Researcher: The binder covers a patch of a nonstructural protein where a strand and nearby helical segments form the surface. It is an 83-residue minibinder.

The target sequence: MKYPIYVIRDIKTTYLTPTIDFNDASAMRNFSHVLKQEGSVLHSSPQDYSLWKIGVFDNETGDLENMLPELVMEGSSVPQE

The starting design: SSGAGRKLRLVAVKVYREEKLMQFKFEDEQGRIAAAIYLEMDPDDVDEEEFIRQLRKVLERKGVSPEEAERLAREALERVKAQ

Computed backbone of the complex, before any changes:
């Protein structure tokens, strides 16, 4: 199977640790959840963060396929209450 | 002035019915993705005011004028209704 690889970008510092997910829908939901967590630094400044797809991992071959980073989602699109 | 705001165009609308979410992508004039909006809302029961508000918020933050952000958000809404 091939699994997309995601990173969170902080526009003021660097990219955070990459993670693997099943698809964009799952990755977006997880990113949204992290932005809603009251204790996280992402919660206080969601506009500084964005979710990017940077590659694909094939768990049958061990191949890691690079791609041009693709913007998946803005942190500012997560609702604030 | 006219055209004071940034010019973006809607290039992708993805509807995830089981997950009850939507994704919208906008390109700048150079063809680069300049905005990607996540919306957690039932595509089959859209609250249109909230839909427009959420998309406008992101687009205006990206430098799109309020008037153009409204137009793009309504274009996105029509694309969702057509799915």
């Amino acid at each position: 199977m091939k699994y997309p690889i995601y990173v969170i970008r902080d526009i003021k510092t660097t990219y955070l640790t990459p993670t693997i997910d099943f698809n964009d829908a799952s990755a977006m939901r997880n990113f949204s959840h992290v932005l809603k967590q009251e204790g996280s630094v992402l919660h206080s400044s969601p506009q500084d963060y964005s979710l990017w797809k940077i590659g694909v991992f094939d768990n049958e071959t061990g191949d890691l396929e690079n791609m041009l980073p693709e913007l998946v989602m803005e942190g500012s699109s997560v609702p604030q209450e | 002035s006219s055209g004071a705001g940034r010019k973006l165009r809607l290039v992708a609308v993805k509807v995830y019915r089981e997950e009850k979410l939507m994704q919208f992508k906008f390109e700048d004039e150079q063809g680069r993705i300049a905005a990607a909006i996540y919306l957690e809302m039932d595509p089959d029961d859209v609250d249109e005011e909230e839909f427009i508000r959420q998309l406008r918020k992101v687009l205006e933050r990206k430098g799109v004028s309020p008037e153009e952000a409204e137009r793009l958000a309504r274009e996105a809404l029509e694309r969702v209704k057509a799915q």

How do they meet?

Modeller: The binder's third strand pairs with the target's strand through a backbone hydrogen bond between binder A36 and target E74. Binder Y16 and Y38 rest against target M28, while binder K25 and K62 form salt bridges with target E70 and E74, respectively. All structures and effects on binding here are computed predictions about the interface, not measurements.

Researcher: Take the start as the incumbent, the design each variant must beat. What does R61K, in the binder's helix, do?

Modeller: It is predicted to be harmless but no gain, so the incumbent stays. Arginine leans on target Q47, whereas lysine finds no lasting partner, which suggests that this contact contributes little.

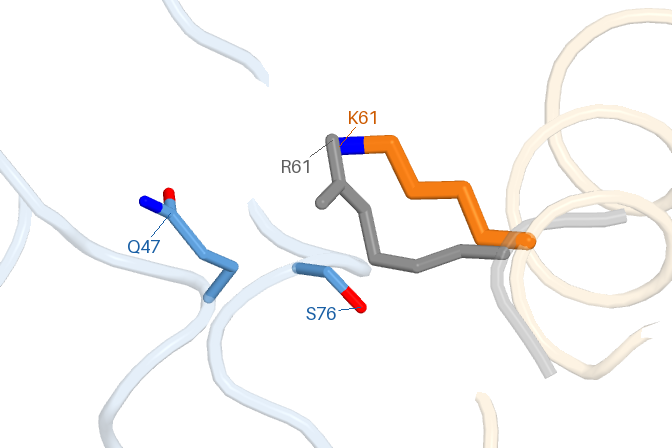
R61K, with the old side chain in gray, the new in orange, and target Q47 and S76 in blue. Each close-up shows one of several predicted models, with close polar atoms joined by dashes; some don't hold up in repeat predictions, and the text doesn't count them.

Researcher: And A36M, on the third strand?

Modeller: That scores below the incumbent. Alanine fits against target L71 and M73 right where the backbones pair. With methionine the binder cannot be placed reliably, perhaps because the longer side chain crowds that junction.

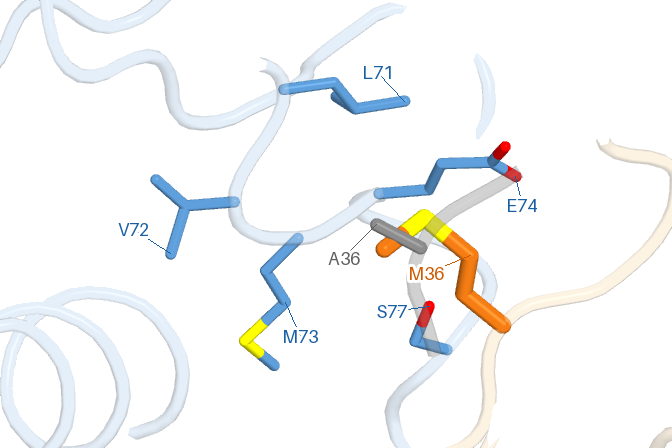
A36M beside target L71, V72, M73 and E74.

Researcher: What about L21K on the second strand, together with A36V?

Modeller: The predicted effect is strongly negative. Binder L21 only grazes target A25, M28 and R29, and A36 sits at the strand pairing; the variant has no dependable binding arrangement. Either the new charge or the branched side chain could be responsible.

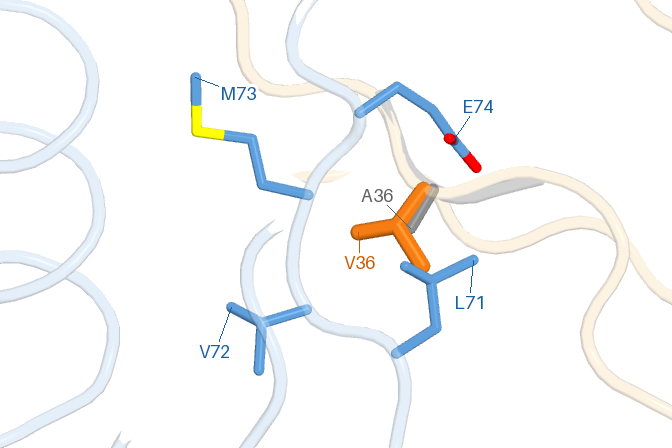
A36V, overlaid on the earlier design's pose, with target L71 through E74.

Researcher: Suppose A34P on the third strand comes with K62Q in the helix.

Modeller: The pair is predicted to be harmful, and its placement is uncertain. Binder A34 brushes target E74, the salt-bridge partner of binder K62. Glutamine lacks the charge for that bridge, and proline can distort a strand, but their effects cannot be separated.

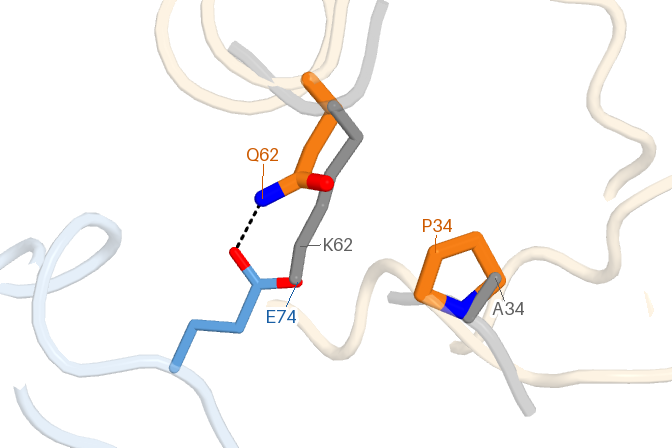
K62Q and A34P around target E74.

Researcher: How does Y38V, further along the third strand, fare?

Modeller: It scores above the incumbent and replaces it. Valine gives up tyrosine's contact with target S32 but keeps the packing against target M28 and M73 and the backbone hydrogen bond to target S77. Binder L21 also settles onto target M28, so a compact hydrophobic residue may let the sheet sit more snugly.

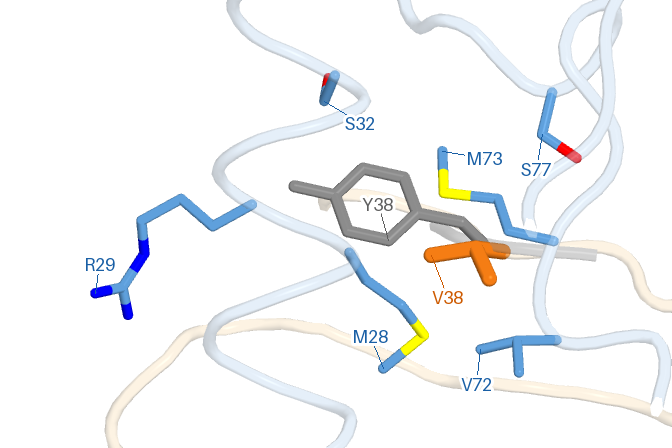
Y38V among target M28, S32, M73 and S77.

Researcher: What happens with Q54R in the helix?

Modeller: The predicted effect is positive, and the mutation is carried forward. Glutamine makes no steady contact, whereas arginine hydrogen-bonds to the backbone of target S77 and lies against target P79. Its extra length probably brings a good hydrogen-bond donor within reach.

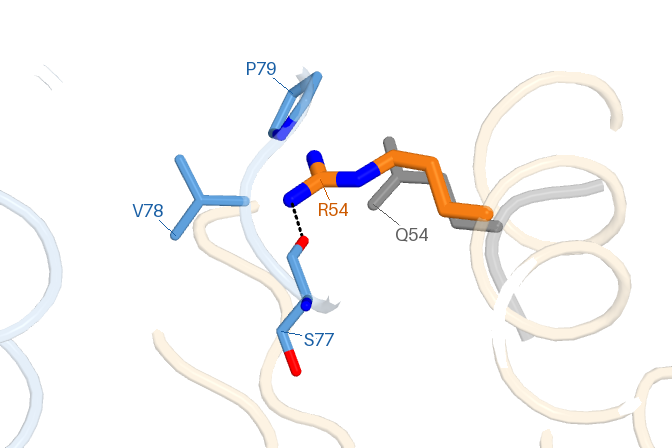
Q54R near target S77, V78 and P79.

Researcher: And E19K, in a binder loop, combined with R61I?

Modeller: This variant is predicted to bind more weakly. Binder position 19 trades packing against target A25 for a backbone hydrogen bond to target R29, and position 61 leaves target Q47 to skim target S76. Binder V58 gains contact with target E74, but binder L21 loses its packing on target M28. Lysine near the target's arginine may be unfavorable, though neither mutation is isolated.

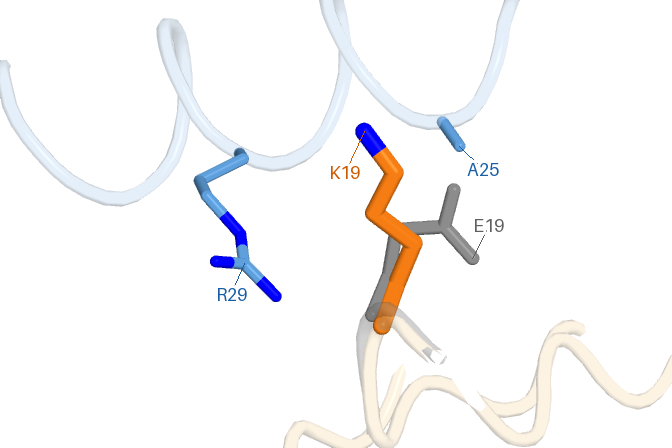
E19K with target A25 and R29.

Researcher: What of Q23V on the second strand, with R53Y in the helix?

Modeller: Together they score far below the incumbent, with no clear docking position. Binder Q23 hydrogen-bonds to the backbone of target V72, which a valine side chain cannot do. Binder R53 has no stable target contact, making Q23V the likelier cause, though that is an inference.

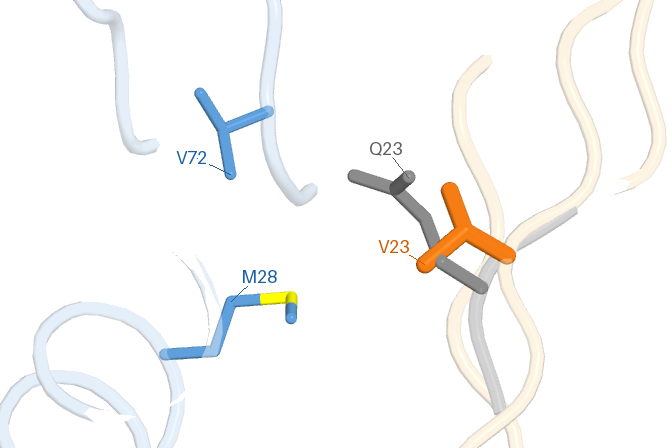
Q23V next to target M28 and V72.

Researcher: Does A36M behave differently now that the binder carries V38 and R54?

Modeller: It is again predicted to be harmful. This time methionine keeps alanine's hydrogen bonds to target E74 and its packing on target L71 and V72, and adds target M73. However, binder K25 loses its salt bridge to target E70, and binder K25 and I33 both lose their hold on target L71. The added bulk seems to win a local contact by displacing its neighbors.

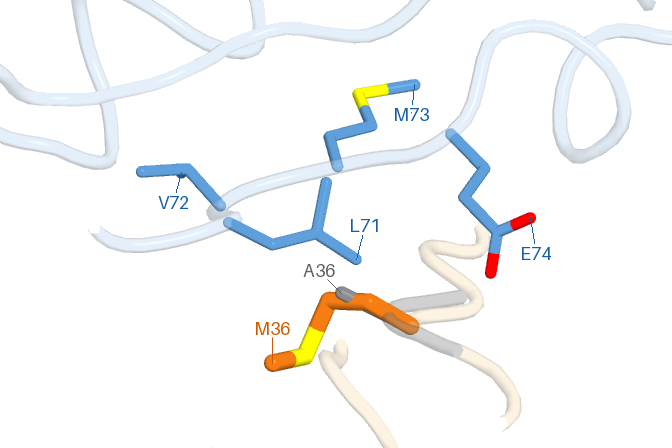
A36M against target L71 through E74.

Researcher: What is the prediction for V38E?

Modeller: Much weaker binding is expected. Valine nestles against target M28 and M73, and with glutamate no trustworthy complex emerges. Burying a negative charge between methionines would plausibly cost too much in lost contact with water.

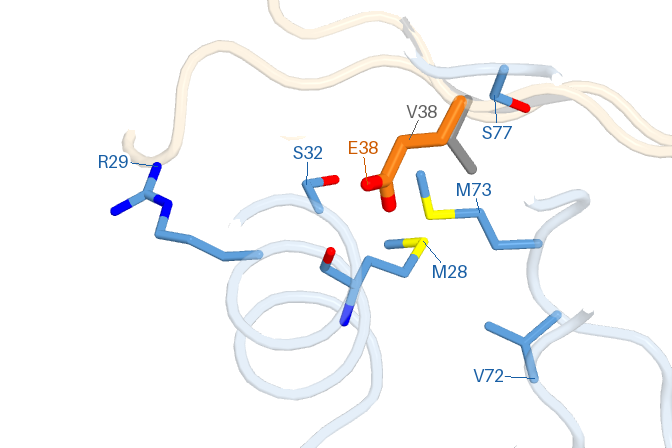
V38E, superimposed on the earlier design's pose, with target M28, R29, M73 and S77.

Researcher: And the uncharged counterpart, V38Q?

Modeller: It too scores far below the incumbent, and the binder's position is unresolved. Charge alone therefore seems an incomplete explanation: the target methionines that valine covers appear to suit polar groups poorly in general.

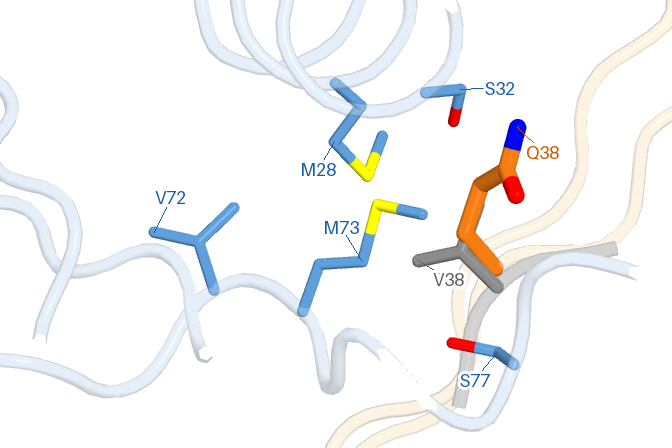
V38Q amid target M28, S32, M73 and S77.

Researcher: How about L21M, A36M and V38Y at once?

Modeller: The combination is predicted to be very harmful. In the incumbent, these positions cover target A25, M28 and L71 through M73; the variant has no reliable fit. Binder M36 and Y38 each score below the smaller alternative in single comparisons, so crowding is plausible. The part L21M plays is unknown.

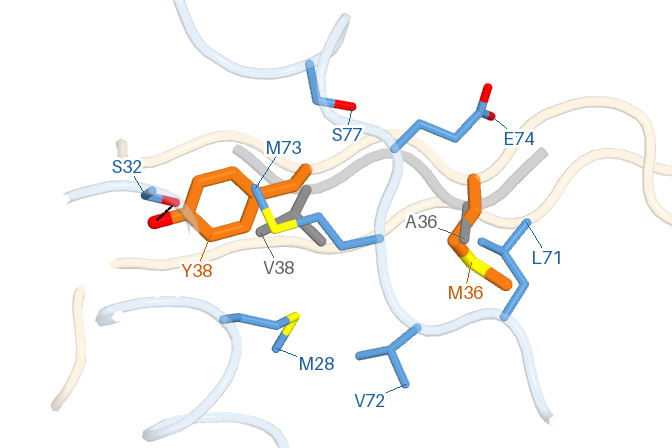
A36M and V38Y facing target M28, L71, M73 and E74.

Researcher: What do A36L and V38F do alongside V58L in the helix?

Modeller: Their predicted effect is sharply negative, leaving the binding mode undefined. Binder A36 and V38 lie against the target's strand and methionines, and binder V58 against target S76. All the replacements are hydrophobic but larger, which points to limited room without singling out one mutation.

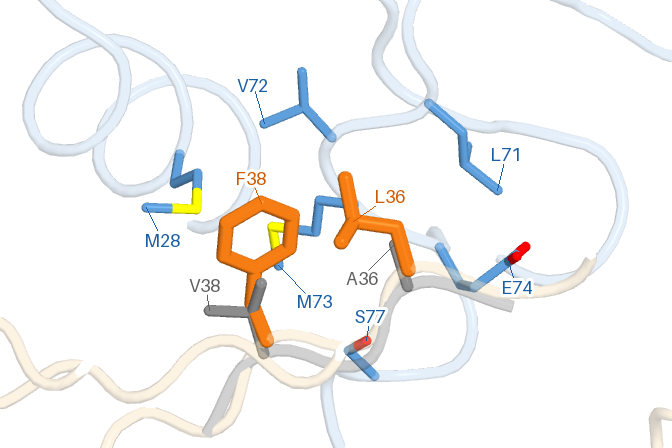
V38F and A36L, laid over the earlier design's pose, with target M28, L71, M73 and E74.

Researcher: And A35V on the third strand, paired with R61L?

Modeller: The pair is predicted to be helpful, and this variant becomes the incumbent. Valine, like alanine, only skims target L71 and E74. Leucine gives up target Q47 for a glancing touch on target S76, and binder A36 loses a hydrogen bond to target E74 while keeping the backbone pairing. These contacts do not explain the gain, though valine's preference for strands might contribute.

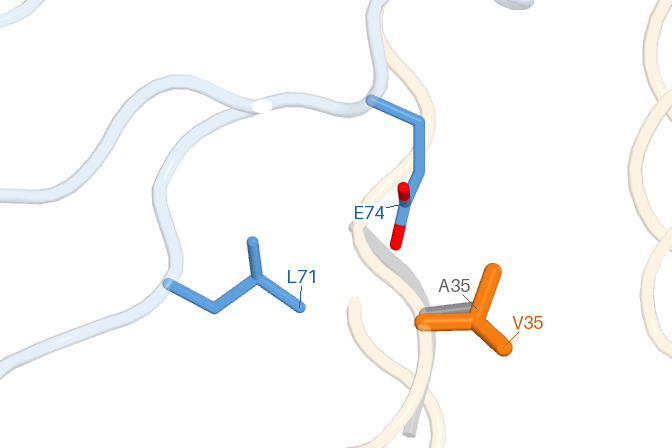
A35V beside target L71 and E74.

Researcher: What comes of S2P near the binder's amino terminus, L21I, and E40L on the third strand?

Modeller: The variant scores above the incumbent, so all three are kept. Binder position 2 has no steady target contact either way, and isoleucine preserves leucine's packing on target A25 and M28. Position 40 exchanges a salt bridge with target K36 for packing against target S32. That may extend the hydrophobic contact around binder V38, but the credit belongs to the set.

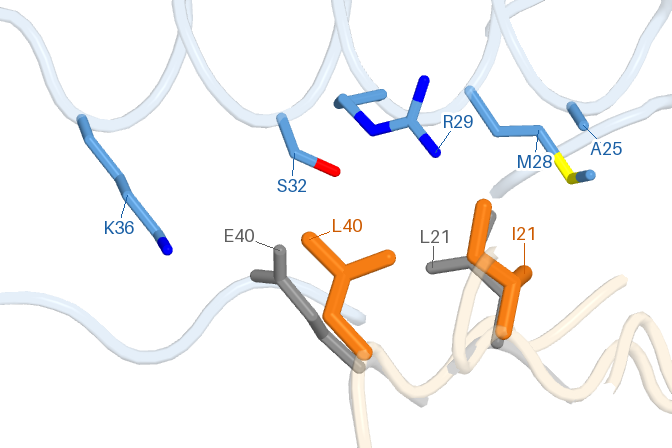
L21I and E40L with target A25, M28, S32 and K36.

Researcher: How does V38R fare?

Modeller: It is predicted to bind far more weakly. Valine's fit against target M28 and M73 gives way to a complex that cannot be modelled with confidence. Arginine is both long and charged, and either property probably suits this site poorly.

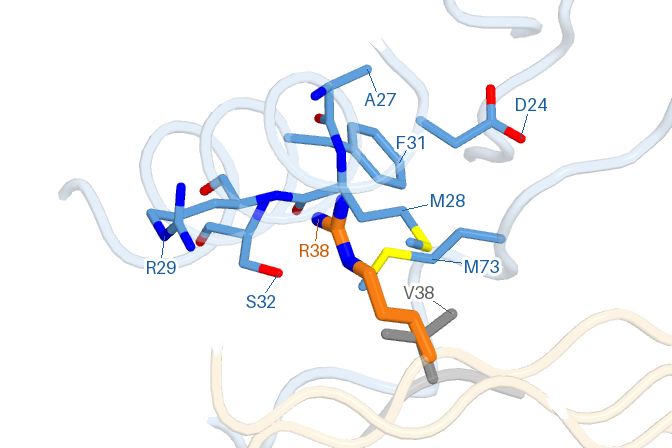
V38R, placed on the earlier design's pose, among target D24, M28, R29 and M73.

Researcher: Which design is best overall?

Modeller: The one carrying S2P, L21I, A35V, Y38V, E40L, Q54R and R61L. It scores far above the start, and its interface is predicted with confidence.

Its sequence: SPGAGRKLRLVAVKVYREEKIMQFKFEDEQGRIAVAIVLLMDPDDVDEEEFIRRLRKVLELKGVSPEEAERLAREALERVKAQ

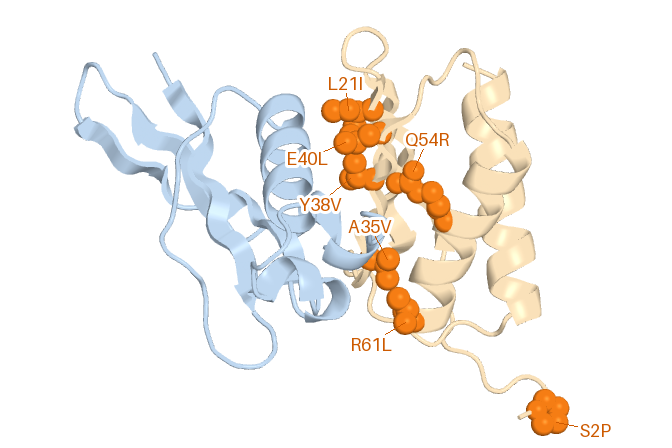
The whole final complex, with the target pale blue, the binder pale orange, and side chains that differ from the start as orange spheres.

Researcher: So what does this target want from a binder?

Modeller: The predictions favor a binder strand that lies close against the target's, with compact side chains at its center. That means alanine at binder position 36, where the backbone pairs with target E74, and valine at 38, over target M28 and M73. Binder Y16, I21, I33 and L40 supply the surrounding hydrophobic packing, though their separate contributions are unknown.

Polar side chains fit where they have a partner. Arginine at binder position 54, reaching the backbone of target S77, is favored in its own right. The best design also retains binder Q23 for the backbone of target V72, and binder K25 and K62 for target E70 and E74; the case for these rests on modelled contacts and, for Q23 and K62, on combined mutations.

The predictions argue against extra bulk at binder position 36 and, most strongly, against charged or strongly polar side chains at 38. Tyrosine can fit there, but it scores below valine, so a side chain that touches more of this target is not necessarily the better choice.